Engineer: The target is a bacterial transcriptional regulator with this sequence: MKARIGVMSEDLIRRHMTSVAAGNISHSKYLPTFWFTSLDEVSKLLCNENIELMLLMSREKPENLAELADISGHNTRKLSRTLHLLSSKGFIQIEKKDNTSRPVALFTDFEIILGKELEDTLQERYCA

The starting design is a 63-residue minibinder: MKSEKEIFYKFMIKVLEFKDVDLSELYKFLHEGDPKKFLKYLKEKYPDELSDIIKEFEEELSQ

Predicted structure:
């Protein structure tokens, strides 16, 4: 499953979301499904360690946090913090069963789209 | 009677007018289009900041 990530200004993101909600444009599977306002924010979340963690989760399918900590070599407190952040942004899902939580990676491939062509395309759709 | 989807989009637009909201999280809810999940999120994340909008949203969903 591929995550498509757009990086652009807050004003343009807000206008895009408003147009979608107002029915002026449709949600397209070819447009980014995630938005960030800066590449710094993307790199904090999708750093090499976190991408490798999601790939590990996809391959090994750990049953709980402790098992993931063992196979990844991360301590449980840092790992829990990272998983919560990834979950809040929609990149993983935490499945709760009984007294355990099973972390599930939702994506293993990532595209980051930024720059003038993306901004011009979205601005042209709003300026009509 | 407005559909739940129409109510969802109405309140998404209202929430998007606030500067202090997390757009990346809101974008996730825009994709899903689930008004009950969205309302629950707003109550958990912005209980004071969006209290008037939350109250109106609840009232319209309970019609």
């Amino acid at each position: 499953m591929k995550a498509r990530i757009g990086v652009m200004s807050e004003d343009l993101i807000r206008r895009h979301m408003t147009s979608v909600a107002a029915g002026n444009i449709s949600h397209s599977k070819y447009l980014p499904t995630f938005w960030f306002t800066s590449l710094d924010e993307v790199s904090k979340l999708l750093c090499n360690e976190n991408i490798e963690l999601m790939l590990l989760m996809s391959r090994e399918k750990p049953e709980n946090l402790a098992e993931l900590a063992d196979i990844s070599g991360h301590n449980t407190r840092k790992l829990s913090r990272t998983l919560h952040l990834l979950s809040s942004k929609g990149f993983i899902q935490i499945e709760k069963k009984d007294n355990t939580s099973r972390p599930v990676a939702l994506f293993t491939d990532f595209e980051i789209i930024l720059g003038k062509e993306l901004e011009d395309t979205l601005q042209e759709r709003y300026c009509a | 009677m407005k559909s739940e989807k129409e109510i969802f989009y109405k309140f998404m637009i209202k929430v998007l007018e606030f500067k202090d909201v997390d757009l990346s999280e809101l974008y996730k809810f825009l994709h899903e289009g689930d008004p009950k999940k969205f309302l629950k999120y707003l109550k958990e994340k912005y209980p004071d900041e969006l209290s008037d909008i939350i109250k109106e949203f609840e009232e319209e969903l309970s019609q």

How does it sit on the target?

Analyst: Every structure and binding verdict here is computed, not measured. On binder helix 1, Tyr9 and Ile13 cover target Ala21, while Leu16 lies against target Met17 and Thr18. The backbones of Leu16 and loop residue Phe18 hydrogen-bond to target Arg14.

On binder helix 2, Leu23 meets target Glu10 and Arg14, and Tyr27 nestles among target Met17, His27, Thr33 and Trp35. Leu30 rests on target Met17, Val20 and Ala21, and His31 hydrogen-bonds to target His27.

Engineer: Does S24N/E32S improve binding, or is it a liability?

Analyst: Neither; it's predicted to be neutral. On binder helix 2, Ser24 only grazes target Trp35 and Lys89, whereas Asn24 lies against Trp35 and hydrogen-bonds to its backbone. Binder position 32 makes no lasting contact either way, and His31 loses its bond to target His27.

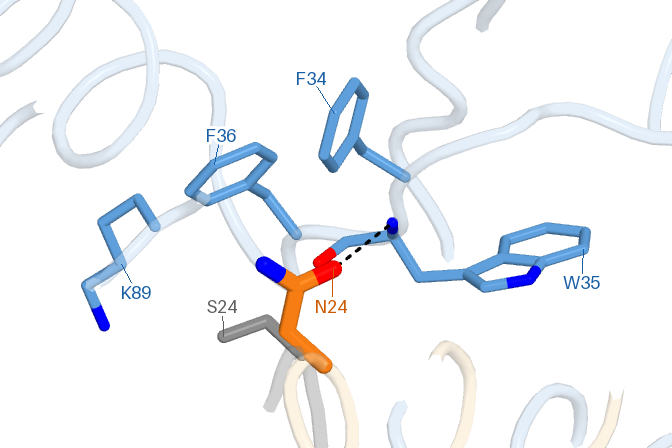
S24N near target Phe34, Trp35, Phe36 and Lys89, with the old side chain gray, the new one orange and target residues blue. The close-ups each come from a single predicted structure, whose polar contacts are dashed; only those that persist from model to model count as bonds in the text.

Engineer: Can you tell me whether S24N alone damages the interface?

Analyst: No, binding is expected to hold. Asn24 makes the same contacts with target Trp35, to no clear benefit. Perhaps the new hydrogen bond only repays the cost of shedding water. The parent sequence keeps Ser24.

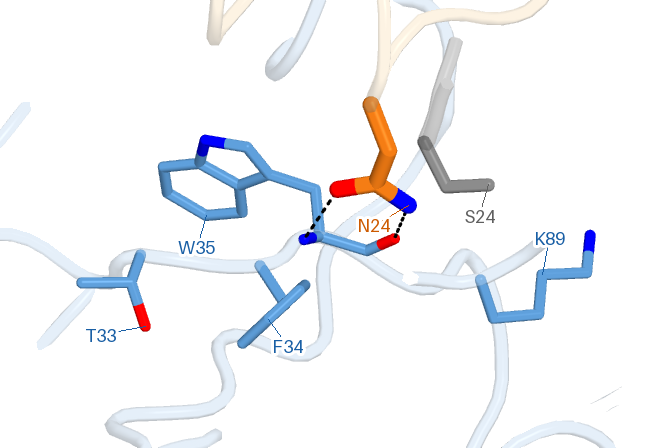
S24N beside target Thr33, Phe34, Trp35 and Lys89.

Engineer: Which direction does affinity move with L23D/Y27I?

Analyst: Sharply downward, in the prediction. The variant has no reliable placement, so its contacts can't be read. Aspartate would put a negative charge near target Glu10, and isoleucine lacks the ring and hydroxyl that Tyr27 presents to target Trp35. Either could be responsible.

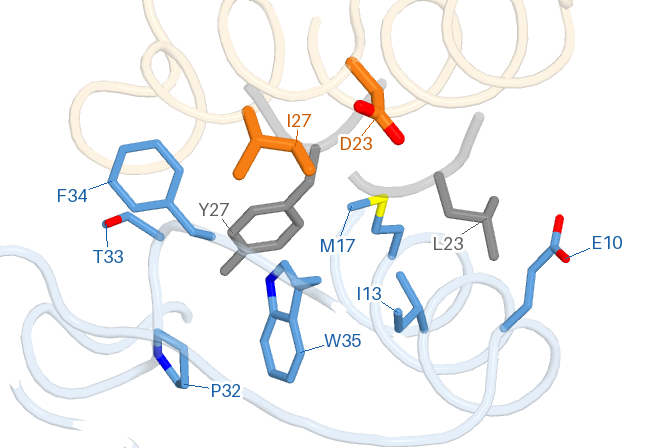
L23D/Y27I with target residues including Glu10, Met17, Thr33 and Trp35.

Engineer: Should I prioritize H31L/L39I when choosing which binders to make?

Analyst: Yes; predicted binding rises, and this becomes the parent sequence. On binder helix 2, Leu31 gives up histidine's hydrogen bond but presses against both target His27 and Thr33. Binder Tyr27 trades a bond to the backbone of target Pro32 for one to target His16. Position 39, on binder helix 3, has no stable target contact, so better packing at 31 is the likelier cause, though the substitutions aren't separated.

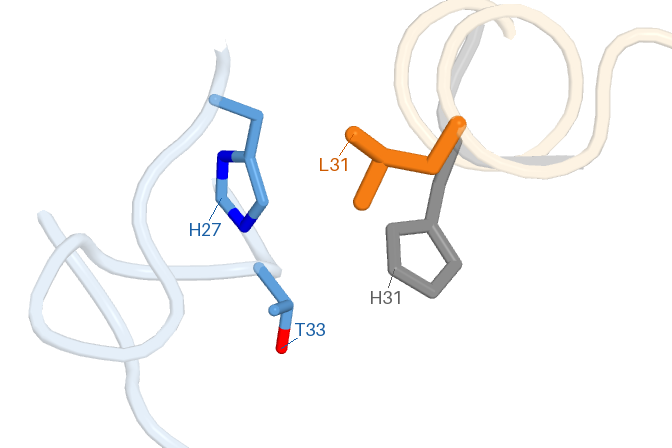
H31L beside target His27 and Thr33.

Engineer: Is D22F/L31I an improvement or a liability?

Analyst: A predicted liability. In the binder's loop, Phe22 forfeits Asp22's salt bridge to target Lys89 and finds no other partner. Binder Ser24 also loses its bond to that lysine. Ile31, branched closer to the backbone than leucine, keeps target His27 but misses Thr33. Both substitutions may contribute.

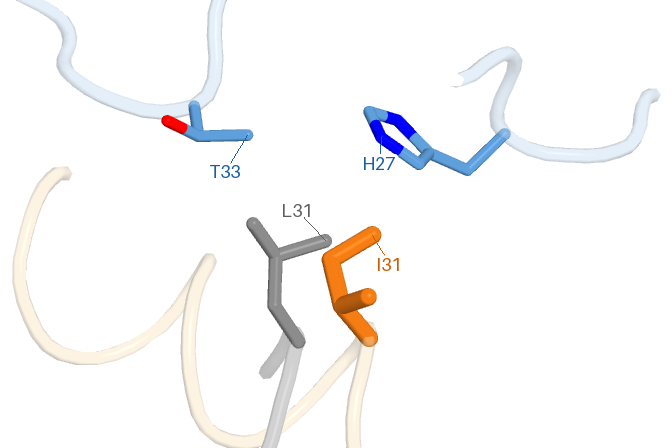
L31I beside target His27 and Thr33.

Engineer: Does Y46K damage the interface?

Analyst: No, modelled binding holds. This binder loop position has no persistent target contact as tyrosine or lysine, and the parent sequence stays.

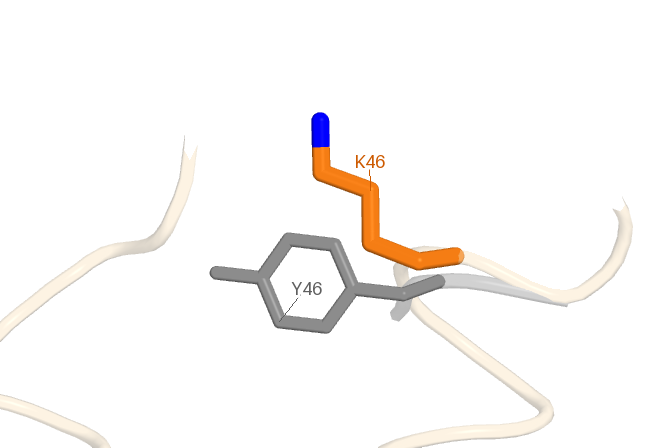
Y46K, with no target residue near enough to draw.

Engineer: Which way does affinity go with V21W/Y27S?

Analyst: Predicted affinity drops steeply. Binder Tyr27 hydrogen-bonds to target His16 and His27 and fits against Met17, Thr33 and Trp35. Little Ser27 manages only contact with target Phe34 and a bond to the Trp35 backbone. Binder loop residue 21 merely brushes target Arg14 in either form. Losing the aromatic ring is probably the main cost, and new helix 1 contacts with target Thr18 and Ala21 don't make up for the losses.

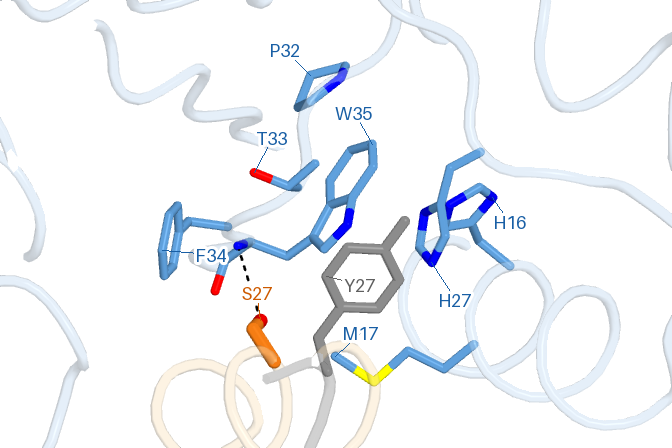
Y27S amid target residues including His16, Met17, His27, Phe34 and Trp35.

Engineer: Should I prioritize D52E?

Analyst: There's no particular reason to; computed binding is about the same. On binder helix 4, neither acidic side chain engages the target.

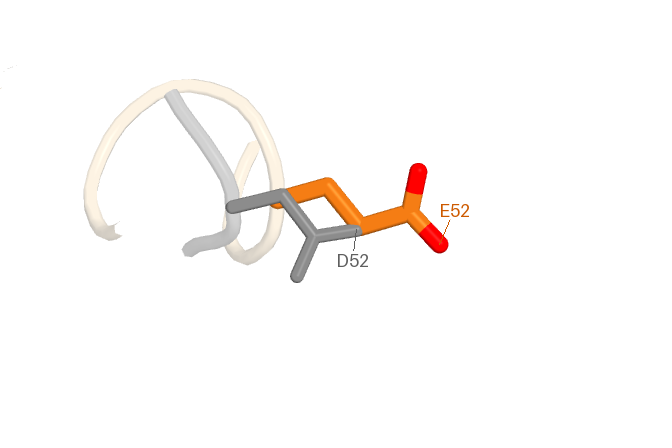
D52E, with no target residue close enough to show.

Engineer: Does F18Q/V21L help binding or hurt it?

Analyst: Neither, by prediction. In the binder's loop, Gln18 keeps Phe18's hydrogen bond to target Arg14. That bond uses the binder's backbone, which may explain why the side chain can change. Leu21, like valine, hardly reaches Arg14. Neither substitution is kept.

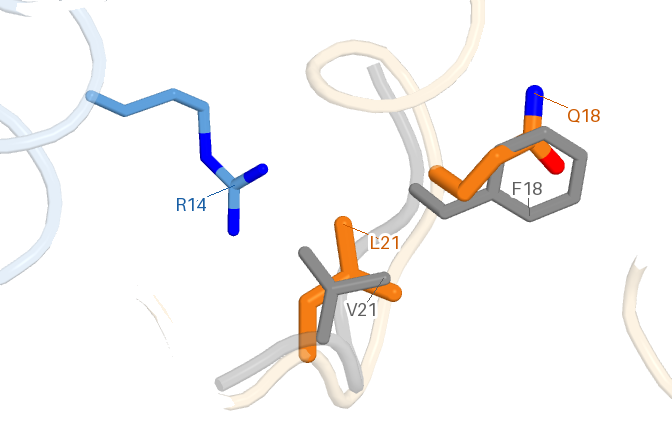
F18Q/V21L near target Arg14.

Engineer: Would E25Y/L31H harm the interface?

Analyst: Yes, predicted binding suffers badly. On binder helix 2, Glu25 forms a salt bridge with target Lys89, while Tyr25 just leans on target Ser88. His31 scarcely meets target His27 and lacks leucine's contact with Thr33. Hydrogen bonds from binder Ser24 to target Lys89 and from binder Lys28 to the target Ser88 backbone also disappear. This pair alone can't apportion the blame.

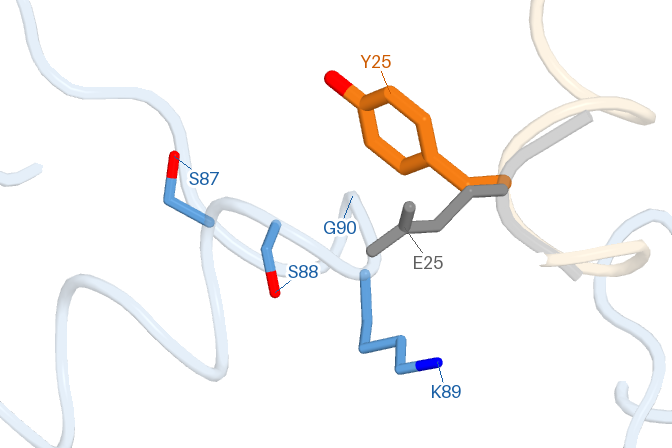
E25Y beside target Ser87, Ser88, Lys89 and Gly90.

Engineer: Where does affinity move with L23R?

Analyst: Far downward, as modelled. Arg23 retains leucine's contacts with target Glu10, Ile13, Arg14 and Met17, and even adds a salt bridge to Glu10. However, binder Leu16 and Phe18 both lose their backbone bonds to Arg14. A long, positive neighbor plausibly displaces that target arginine, costing more than the salt bridge earns.

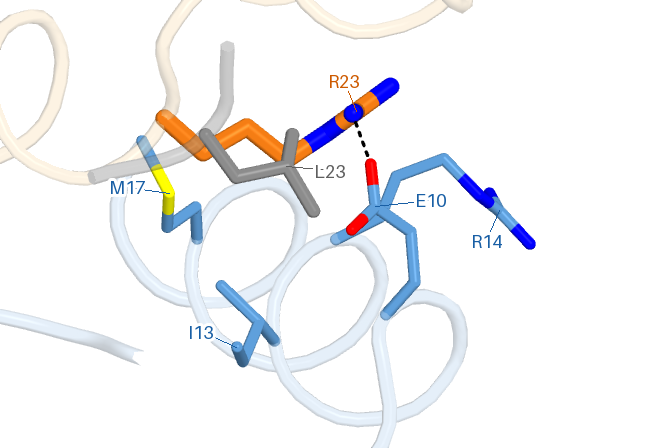
L23R among target Glu10, Ile13, Arg14 and Met17.

Engineer: Does E25L deserve priority?

Analyst: Not especially; predicted binding is essentially unchanged, so Glu25 stays. Leu25 lies against target Ser88 and Lys89 without the salt bridge. Binder Ser24 and Lys28 lose their bonds to that patch, while the Lys19 backbone gains one to target Arg14. Those lost links look dispensable, which casts suspicion on His31 or tyrosine's bulk in E25Y/L31H.

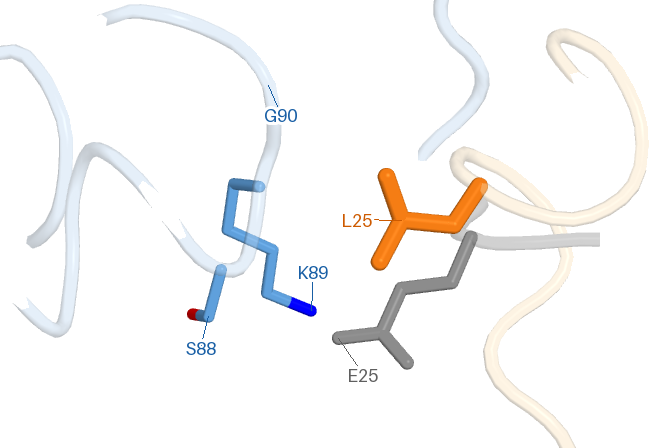
E25L beside target Ser88, Lys89 and Gly90.

Engineer: Does L23N/Y27H improve binding, or is it a liability?

Analyst: It's a severe predicted liability, with no trustworthy bound arrangement to inspect. Asparagine is more polar than leucine, and histidine is shorter than tyrosine, so I suspect helix 2 loses its fit around target Met17.

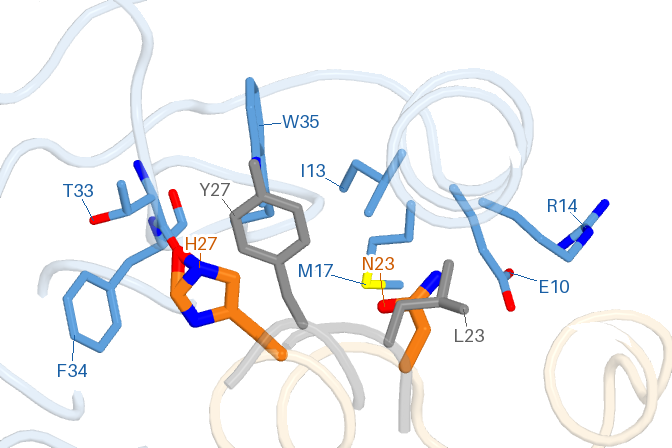
L23N/Y27H with target residues including Glu10, Arg14, Met17 and Trp35.

Engineer: Can you tell me whether L31N damages the interface?

Analyst: Yes, binding is expected to suffer. Asn31 only skims target His27 and leaves Thr33. Binder Tyr27 switches its bond from target His16 back to the Pro32 backbone, and binder Lys28 lets go of target Ser88. This single substitution suggests that leucine's nonpolar packing matters, perhaps partly by positioning Tyr27.

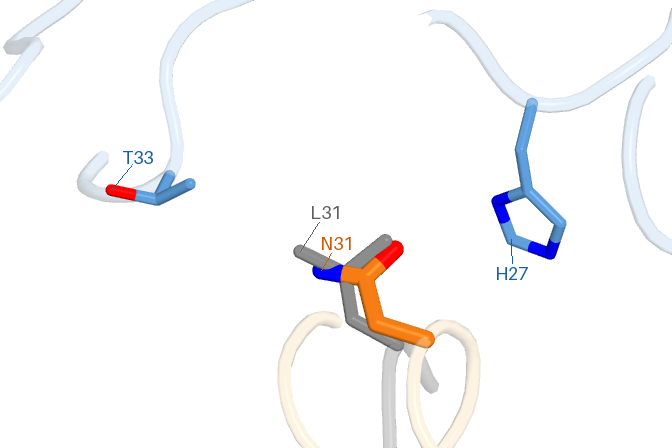
L31N beside target His27 and Thr33.

Engineer: Which direction does affinity take with L16K/K19G?

Analyst: Downward, in the prediction. On binder helix 1, Lys16 keeps leucine's backbone bond to target Arg14 and contact with Met17, and adds a hydrogen bond to Thr18. Binder loop position 19 stays marginal. Elsewhere, binder Ile13 slips off target Ala22, and binder Leu23 off target Met17. The contacts don't settle the cause; positive charge beside Arg14 or a floppier glycine loop could each contribute.

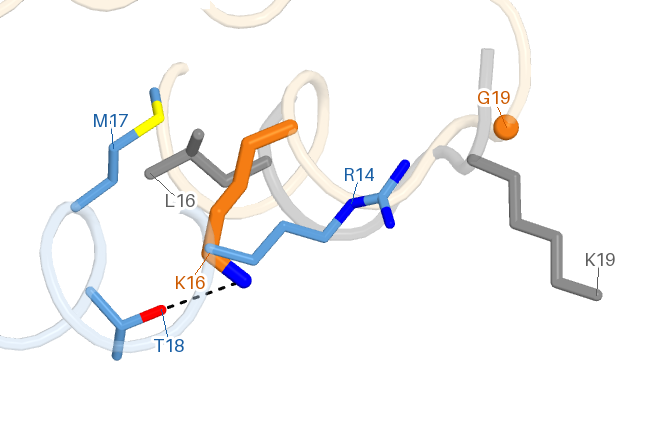
L16K/K19G near target Arg14, Met17 and Thr18.

Engineer: Should I prioritize M12F?

Analyst: Yes; predicted binding rises, and it joins the parent sequence. On binder helix 1, Met12 only grazes target Ala21, whereas Phe12 settles against target Met17. Aromatic rings pair well with methionine, which may explain the gain. Binder Lys19 adds a backbone bond to target Arg14, and binder Ser24 meets target Phe36. The improvement comes despite binder Leu23 leaving Met17 and binder Asp22 approaching the like-charged target Glu41.

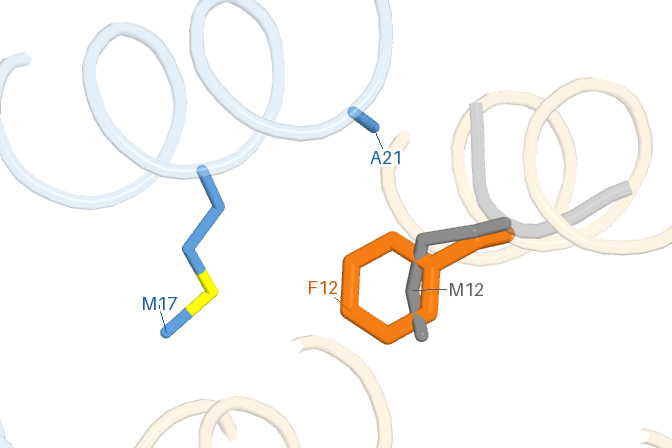
M12F beside target Met17 and Ala21.

Engineer: Which design is best overall?

Analyst: The one carrying M12F/H31L/L39I, which has a confidently modelled interface and is predicted to bind far better than the start: MKSEKEIFYKFFIKVLEFKDVDLSELYKFLLEGDPKKFIKYLKEKYPDELSDIIKEFEEELSQ

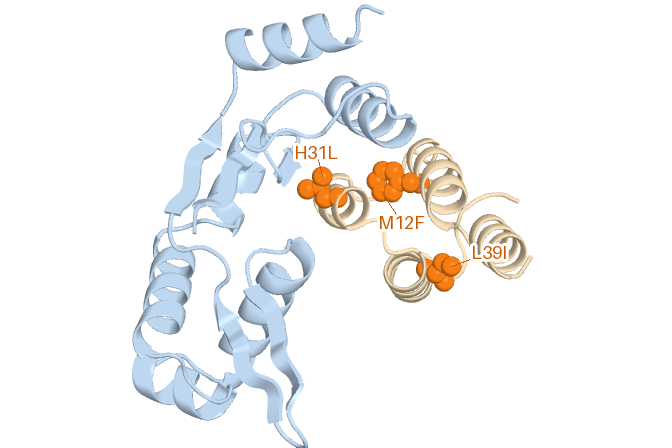
The final complex, with the target pale blue, the binder pale orange and the M12F/H31L/L39I side chains as orange spheres.

Engineer: What does this target want from a binder?

Analyst: The predictions favor a nonpolar cover over target Met17 and Ala21, supplied by binder Tyr9, Phe12, Ile13, Leu16 and Leu30. On helix 2, they favor leucine at 23 beside target Arg14, leucine at 31 against target His27 and Thr33, and tyrosine at 27 for both packing and hydrogen bonds, although Tyr27 is never substituted alone. The binder's backbone around 16 to 19 should stay available to Arg14.

They argue against arginine at 23 and asparagine at 31, and, less directly, against other polar residues at those positions or anything smaller at 27. Binder positions 18, 24, 25, 46 and 52 each tolerate a substitution without benefit. An added hydrogen bond or salt bridge is no assurance of better predicted binding, especially when it disturbs existing contacts.